A methionine, set in a helix among glutamates, marked the site on this target, an acyl carrier protein from the Terrabacteria group. The binder was an antibody Fv, numbered here sequentially along each chain. All structures and effects on binding came from computation, not from experiment.

Target: MSSEEILEKVKAIIVEQLGVADTAVTMEASFIDDLGADSLDIVELVMAIEEEFDIEIPDSDAEKVVTVGDVVDYIKENVQ

Starting design: VH: EVTLKESGPALVKPTQTLTLTCTFSGFSLSDKPRIAGWIRQPPGKALEWLANIWKSGKKYYNPSLKNRLTISKDTSKNQVVLTMTNMDPVDTATYYCARSYKRSFDVWGQGTMVTVSS VL: DIQMTQSPSSLSASVGDRVTITCLASEDISFYLAWYQQKPGKAPKLLIYAAVRLQSGVPSRFSGSGSGTDYTLTISSLQPEDFATYYCQQSRNSSVTFGGGTKVEIK

Computed backbone of the complex, before any changes:
């Protein structure tokens, strides 16, 4: 699965959960600073990503996530 | 409508191995990512989680019981199977299978009572 | 292994009462908490996921709150059908833990 394919799926989740515009969701966008997510939003995003991609995201890995690109890269490394 | 049903023996002798099967209906294990799990409840006691299996086949076990438990799936039969070795009377309980969504068990089977006695 | 301490273990209440049930985790579980209702002879029913989110079909008198290690289930106005046992459940790690349960009985 390509980074572009992953980004499109991740973008759909972010838009639905955070109510942000498609154009705001870039690889460089920070969940907290640019997309307005709080800590509960991050937990819900993690759970939605786990369901979409059939991966587990341990809390230690989730804590390191800052940007949309961090999530896309994590998924690329962990999806079968 | 998604439903789950547990099947297996109602009576097991001490030291024997218990095998329980959970059959999904209205939902395919090959469809969207889902986690299946097993939970037990001794009569009058609290719920105790046993094991989870992801669609990918990744498995997680209750650490206190890890050496006695095996969880597996058969996607062609739409089934998840739990095996528990060396049964003891303290393992007498109702055994539930459940589907996990957003790390919570949103659909449960009706449960099957397993009695362990001589 | 994350321990869940649920309190009280039982309580008596009347229809219309506000009921509060507490779960304490032995370490930060970061909103990875669910609440279940169980009636005698029945499987548990999911009420709340992600500590605060109401499961579809669950009445709005149920609410969840809390963060970190401290979480609360509130029933704002107890109804006859709410007399049951309630369980919390953490799922922060790949290991799942349930609380000991709280039995809510008619006063």
């Amino acid at each position: 699965m390509s980074s572009e394919e992953i980004l499109e799926k991740v973008k759909a989740i972010i838009v639905e959960q955070l109510g942000v515009a498609d154009t705001a969701v870039t690889m460089e966008a920070s969940f907290i600073d640019d997309l307005g997510a709080d800590s509960l939003d991050i937990v819900e995003l993690v759970m939605a990503i786990e369901e979409e991609f059939d991966i587990e995201i341990p809390d230690s890995d989730a804590e390191k996530v800052v940007t949309v690109g961090d999530v896309v890269d994590y998924i690329k490394e962990n999806v079968q | 409508e998604v439903t789950l049903k547990e099947s297996g023996p109602a009576l097991v002798k001490p030291t024997q191995t218990l095998t329980l099967t959970c059959t999904f209906s209205g939902f395919s294990l090959s469809d969207k990512p889902r986690i299946a799990g097993w939970i037990r409840q001794p009569p009058g006691k609290a719920l105790e989680w046993l094991a989870n299996i992801w669609k990918s086949g990744k498995k997680y076990y209750n650490p206190s019981l890890k050496n006695r438990l095996t969880i597996s799936k058969d996607t062609s039969k739409n089934q998840v199977v739990l095996t528990m070795t060396n049964m003891d009377p303290v393992d007498t309980a109702t055994y539930y299978c459940a589907r996990s969504y957003k790390r919570s068990f949103d659909v449960w089977g009706q449960g099957t009572m397993v009695t362990v006695s001589s | 292994d994350i321990q869940m301490t649920q309190s009280p273990s039982s309580l008596s209440a009347s229809v219309g009462d506000r009921v509060t049930i507490t779960c304490l985790a032995s370490e930060d579980i970061s909103f990875y908490l669910a609440w279940y209702q169980q009636k005698p002879g029945k499987a548990p029913k999911l009420l709340i996921y992600a500590a605060v989110r109401l499961q579809s079909g669950v009445p709005s008198r149920f609410s969840g709150s809390g963060s970190g290690t401290d979480y609360t289930l509130t029933i704002s106005s107890l109804q006859p059908e709410d007399f049951a046992t309630y369980y919390c459940q953490q799922s922060r790690n790949s290991s799942v833990t349930f609380g000991g349960g709280t039995k809510v009985e008619i006063k």

At the start, heavy-chain Lys102 and Arg103 and light-chain Tyr32 gathered around that methionine, target Met47, while light-chain Phe31 covered target Ser39, Leu40 and Val43. Salt bridges surrounded this largely nonpolar patch, and heavy-chain CDR-H2 met the target loop at Asp54, Ile55 and Glu56. Each mutant was built on, and compared with, the best design so far, called the baseline.

Once heavy-chain K102V and light-chain A50R were introduced, the binder was predicted to hold the target far more loosely. The lysine had rested on target Met47 and hydrogen-bonded through its backbone to Glu51; the alanine had grazed target Leu40, Glu44 and Met47. Arginine may have been too large for that space, but no reliable pose emerged to show it.

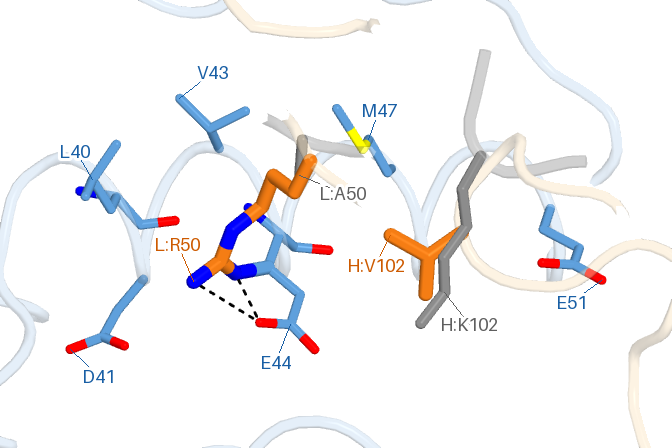
Light-chain A50R and heavy-chain K102V near target Glu44, Met47 and Glu51, with old side chains gray, new ones orange and target residues blue. Each close-up shows one of several predicted models, with close polar atoms joined by dashes; the text counts only contacts that most of the models share.

For heavy-chain P33Y/W54K with light-chain F31I, the call was that predicted binding went down. The tyrosine lost proline's contact with target Glu51, the lysine only brushed the loop where tryptophan had lain, and the isoleucine kept just target Val43. The pose shifted, and new polar contacts with target Asp54 and Glu44 apparently could not repay the lost packing.

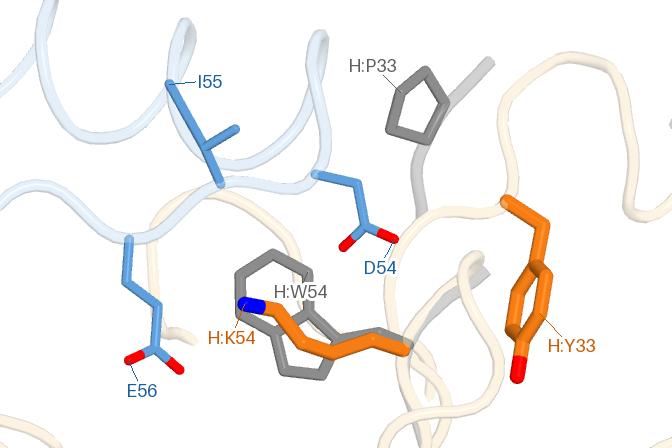
Heavy-chain P33Y/W54K near target Asp54, Ile55 and Glu56, with the old binder overlaid on the new pose.

Modelling placed heavy-chain K32G/P33R/W54R/K102L about level with the baseline. The new arginines formed salt bridges with target Glu52 and Asp54, respectively. The leucine stayed on target Met47 but lacked the backbone bond to Glu51, and heavy-chain Lys55 left target Asp54. Gains and losses may have cancelled, and the baseline stood.

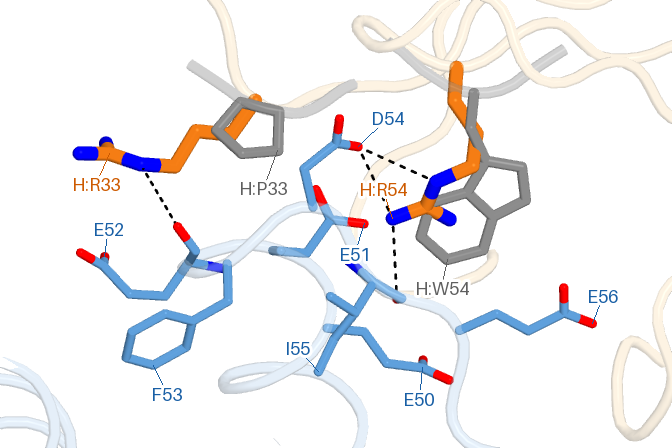
Heavy-chain P33R/W54R beside the target stretch from Glu50 to Glu56.

Engineered into the baseline, heavy-chain W54R/K55S tightened predicted binding. Where tryptophan had lain against target Ile55 and Glu56, arginine paired with Asp54 and hydrogen-bonded to the Ile55 backbone. The serine replaced lysine's packing on target Asp54 with a hydrogen bond, and heavy-chain Lys58 gained a salt bridge to target Glu56. This acidic loop seemed to prefer well-placed polar partners, and both changes were kept.

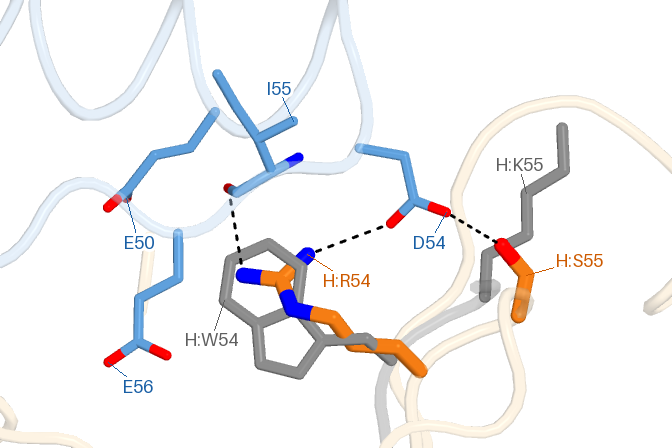
Heavy-chain W54R/K55S with target Asp54, Ile55 and Glu56.

When heavy-chain P33G/K102R went into the binder, computed affinity fell. Proline had been resting against target Asp54, which glycine scarcely reached. The arginine kept lysine's contact with target Met47 but not its backbone bond to Glu51. Either loss could have contributed.

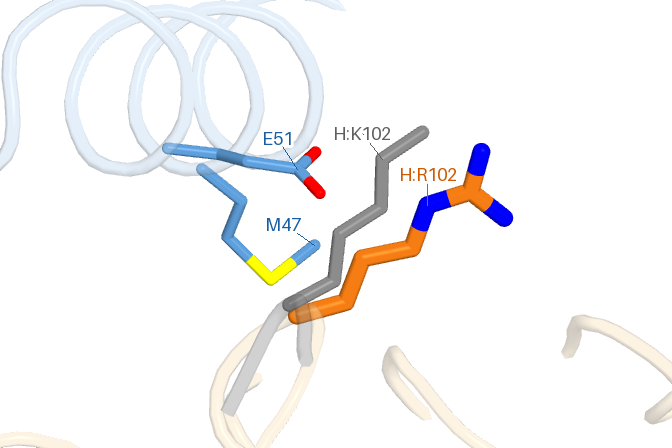
Heavy-chain K102R with target Met47 and Glu51.

Carrying heavy-chain K58N/K102R and light-chain S30G, the mutant was expected to bind much like the baseline. The asparagine gave up the salt bridge to target Glu56, while arginine this time preserved both of lysine's contacts. Glycine, like serine, only skimmed target Val43. None of these changes was adopted.

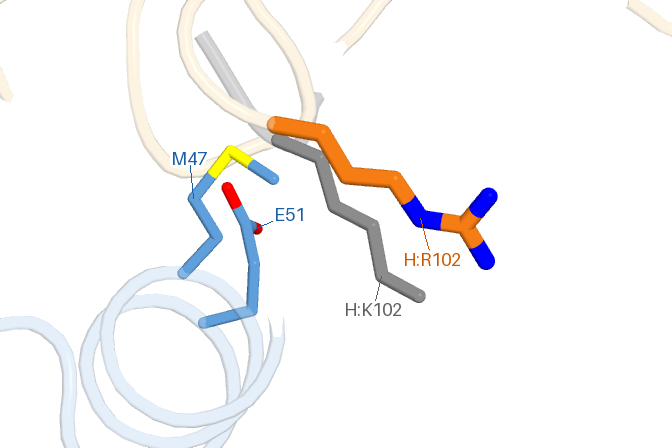
Heavy-chain K102R beside target Met47 and Glu51.

Once heavy-chain R54L and light-chain Y32H were made, the modelled binder held the target far more loosely. No dependable pose was found. Leucine could not supply arginine's charge toward target Asp54, and histidine offered a smaller, more polar ring to target Val43 and Met47, so both regions plausibly suffered.

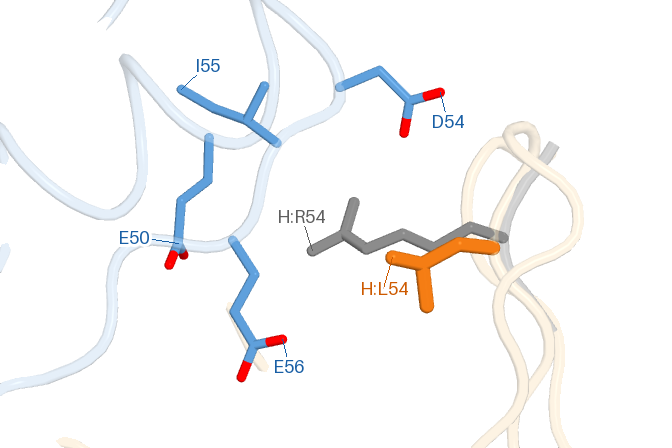
Heavy-chain R54L, overlaid on the earlier pose, near target Asp54, Ile55 and Glu56.

For light-chain Y32F/R92F, the prediction was that binding went sharply down. The phenylalanines preserved the packing on target Val43, Met47 and Asp59, but the salt bridge to Asp59 vanished. That lost charge pair was the visible explanation, although the missing tyrosine hydroxyl might also have mattered.

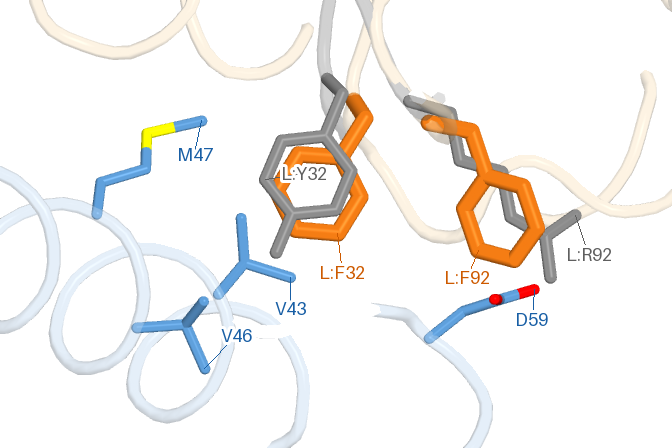
Light-chain Y32F/R92F with target Val43, Met47 and Asp59.

Computation ranked heavy-chain K58N/K102R with light-chain S30N above the baseline, and all three changes were carried forward. Again the bridge to target Glu56 was lost, while arginine retained target Met47 and Glu51. Only asparagine instead of glycine at light-chain position 30 distinguished this from the earlier K58N/K102R mutant. Since it too merely grazed target Val43, the contacts did not explain its advantage.

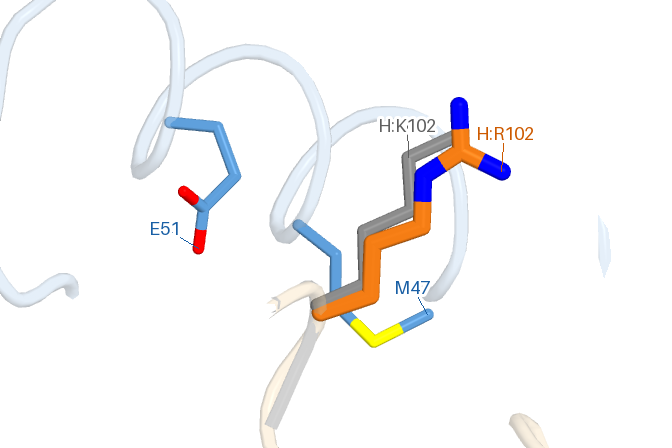
Heavy-chain K102R against target Met47 and Glu51.

Built into the baseline, heavy-chain P33G/I35K/A36F/Y101H strengthened predicted binding. The glycine made a backbone-to-backbone hydrogen bond with target Glu51, perhaps helped by its flexibility, though it had not done so in P33G/K102R. The lysine reached target Glu56, forming a salt bridge where isoleucine had no lasting contact. Histidine took over tyrosine's packing on target Glu51, and phenylalanine stayed off the target. Heavy-chain Ser56 gained a bond to the backbone of target Asp54 as heavy-chain Ser55 lost its bond to that residue. All four changes were kept, with no way to apportion credit.

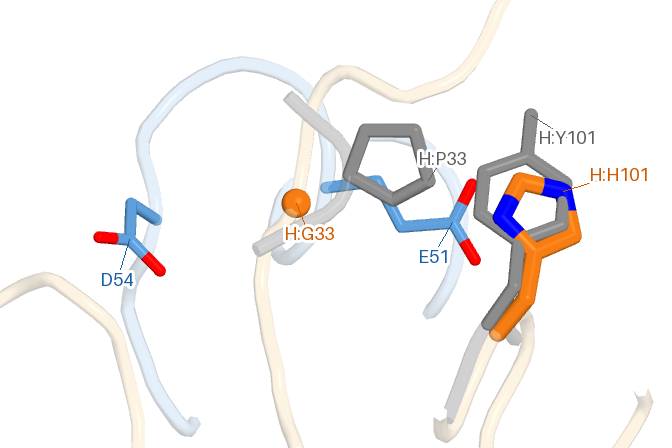
Heavy-chain P33G/Y101H with target Glu51 and Asp54.

When heavy-chain K32I/K35I was put into the binder, predicted affinity dropped. The lysines had paired with target Glu52 and Glu56, respectively, and neither isoleucine held a steady contact. Heavy-chain Arg54 also lost a bridge to target Glu56. The acidic rim appeared to reward positive charge in CDR-H1.

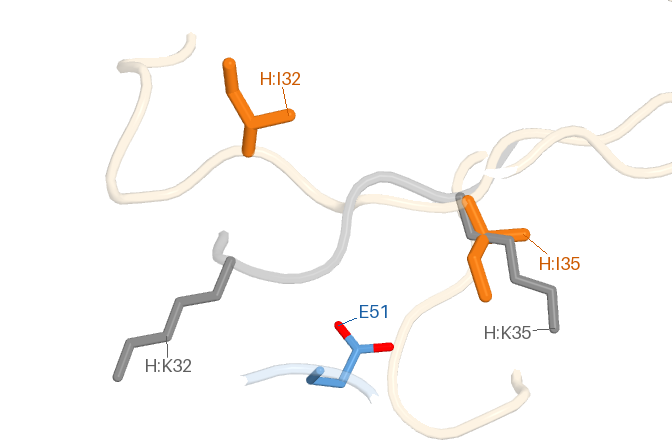
Heavy-chain K32I/K35I near target Glu51, with the old binder overlaid on the new pose.

Carrying heavy-chain S55T and light-chain F31T/R53N/S94Y, the mutant was predicted to be a weaker binder than the baseline. The tyrosine added packing, plus hydrogen bonds to target Glu50 and the Ile57 backbone. However, light-chain Thr31 hardly reached the patch that phenylalanine had covered, and asparagine reduced the salt bridge with target Glu44 to a hydrogen bond. Heavy-chain Thr55 remained marginal. The losses probably outweighed the new contacts.

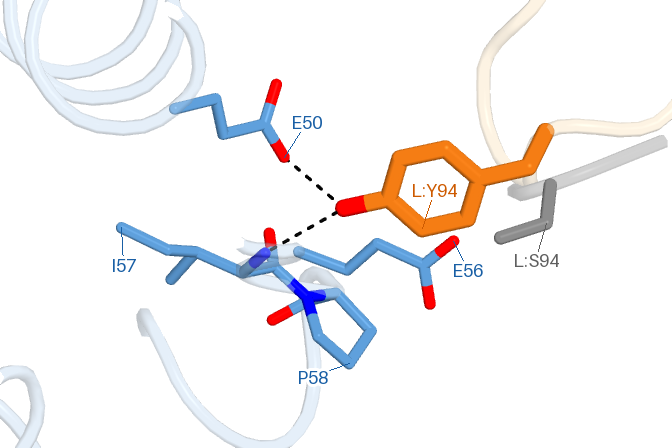
Light-chain S94Y with target Glu50, Glu56, Ile57 and Pro58.

Once heavy-chain S55N and light-chain R92G were in place, the computed hold on the target was far looser. The asparagine made a backbone hydrogen bond to target Asp54, but glycine surrendered both packing and charge pairing with target Asp59. Heavy-chain Lys35 and Arg54 also lost their bridges to target Glu56, so the cost may have been spread across the interface.

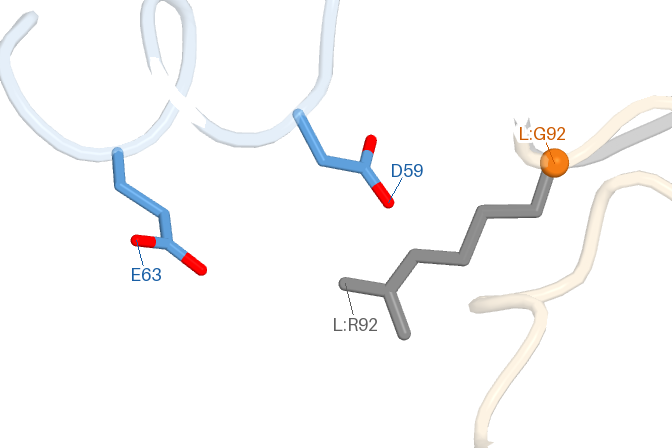
Light-chain R92G with target Asp59 and Glu63.

For heavy-chain S55Y/S56Y with light-chain Y32L, the call was a steep fall in predicted binding. Both new tyrosines leaned on target Asp54, but the hydrogen bonds from heavy-chain Ser56 were gone. Leucine only brushed target Val43 and Met47, and heavy-chain Arg102 also left that methionine. Bulk at the edge seemed a poor exchange for central packing.

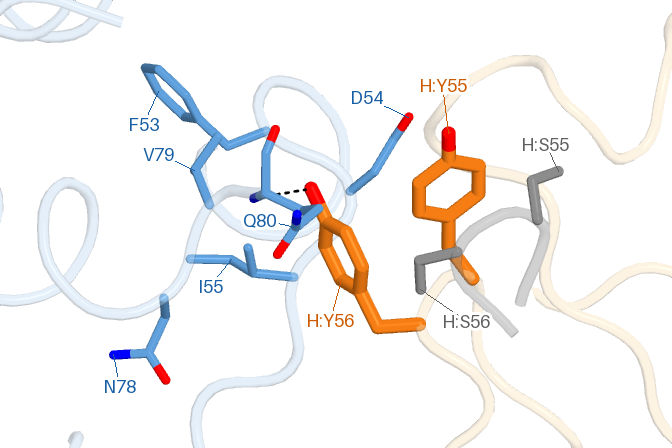
Heavy-chain S55Y/S56Y near target Asp54 and Gln80.

Modelling put heavy-chain S55R with light-chain Y32F far below the baseline. The arginine gained a salt bridge to target Asp54 and phenylalanine still covered target Val43 and Met47, so direct contacts did not explain the fall. Heavy-chain Lys35 and Arg54 again lost their bridges to target Glu56. That rearrangement, or the absent hydroxyl, could have been responsible.

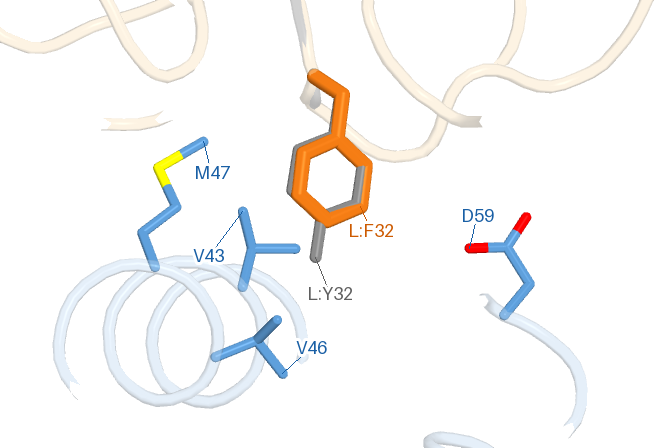
Light-chain Y32F with target Val43, Val46, Met47 and Asp59.

Engineered into the baseline, heavy-chain R103P with light-chain R53G greatly loosened predicted binding, leaving no credible pose. The heavy-chain arginine had tied together target Met47, Glu50 and the Ile57 backbone, and the light-chain arginine had paired with target Glu44. Neither replacement offered that reach or charge, and proline may also have distorted CDR-H3.

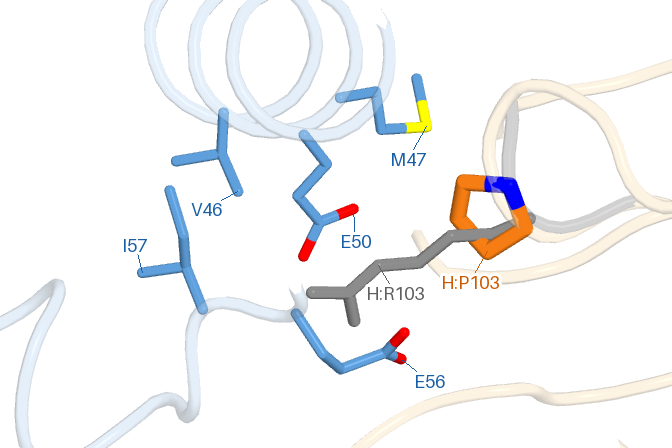
Heavy-chain R103P, overlaid on the earlier pose, near target Met47, Glu50 and Ile57.

The best design overall combined heavy-chain P33G/I35K/A36F/W54R/K55S/K58N/Y101H/K102R with light-chain S30N. Its interface was confidently modelled, and it was predicted to bind far better than the starting design.

Final design: VH: EVTLKESGPALVKPTQTLTLTCTFSGFSLSDKGRKFGWIRQPPGKALEWLANIRSSGNKYYNPSLKNRLTISKDTSKNQVVLTMTNMDPVDTATYYCARSHRRSFDVWGQGTMVTVSS VL: DIQMTQSPSSLSASVGDRVTITCLASEDINFYLAWYQQKPGKAPKLLIYAAVRLQSGVPSRFSGSGSGTDYTLTISSLQPEDFATYYCQQSRNSSVTFGGGTKVEIK

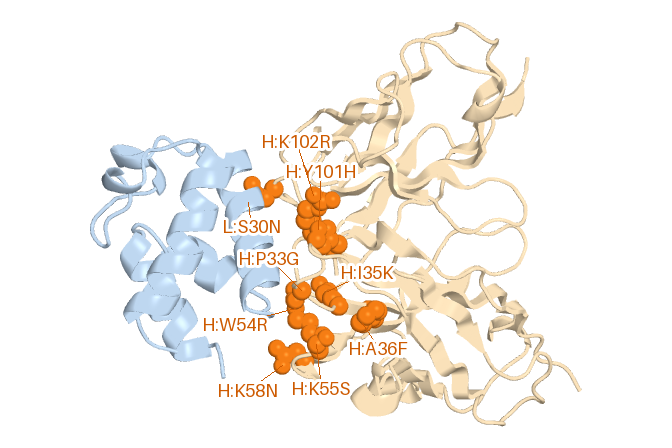
The final complex, with the target pale blue, the binder pale orange and side chains that differ from the start as orange spheres.

The predictions favored aromatic cover for the target's nonpolar patch, surrounded by positive charge. Light-chain Phe31 and Tyr32 supplied the cover over target Leu40, Val43 and Met47, and heavy-chain Arg102 and Arg103 also lay against the methionine. Heavy-chain Lys32, Lys35, Arg54 and Arg103 paired with target Glu52, Glu56, Asp54 and Glu50, respectively, and light-chain Arg53 and Arg92 with target Glu44 and Asp59. Small residues, heavy-chain Gly33 and Ser56, added backbone hydrogen bonds, and asparagine was preferred to glycine at light-chain position 30.

The predictions disfavored shrinking light-chain Phe31 or stripping the charge from those paired residues. Every mutant that replaced light-chain Tyr32 or Arg92 fared far worse, although neither was changed alone. Extra contacts along the target loop did not rescue designs that had given up these aromatic or charged anchors.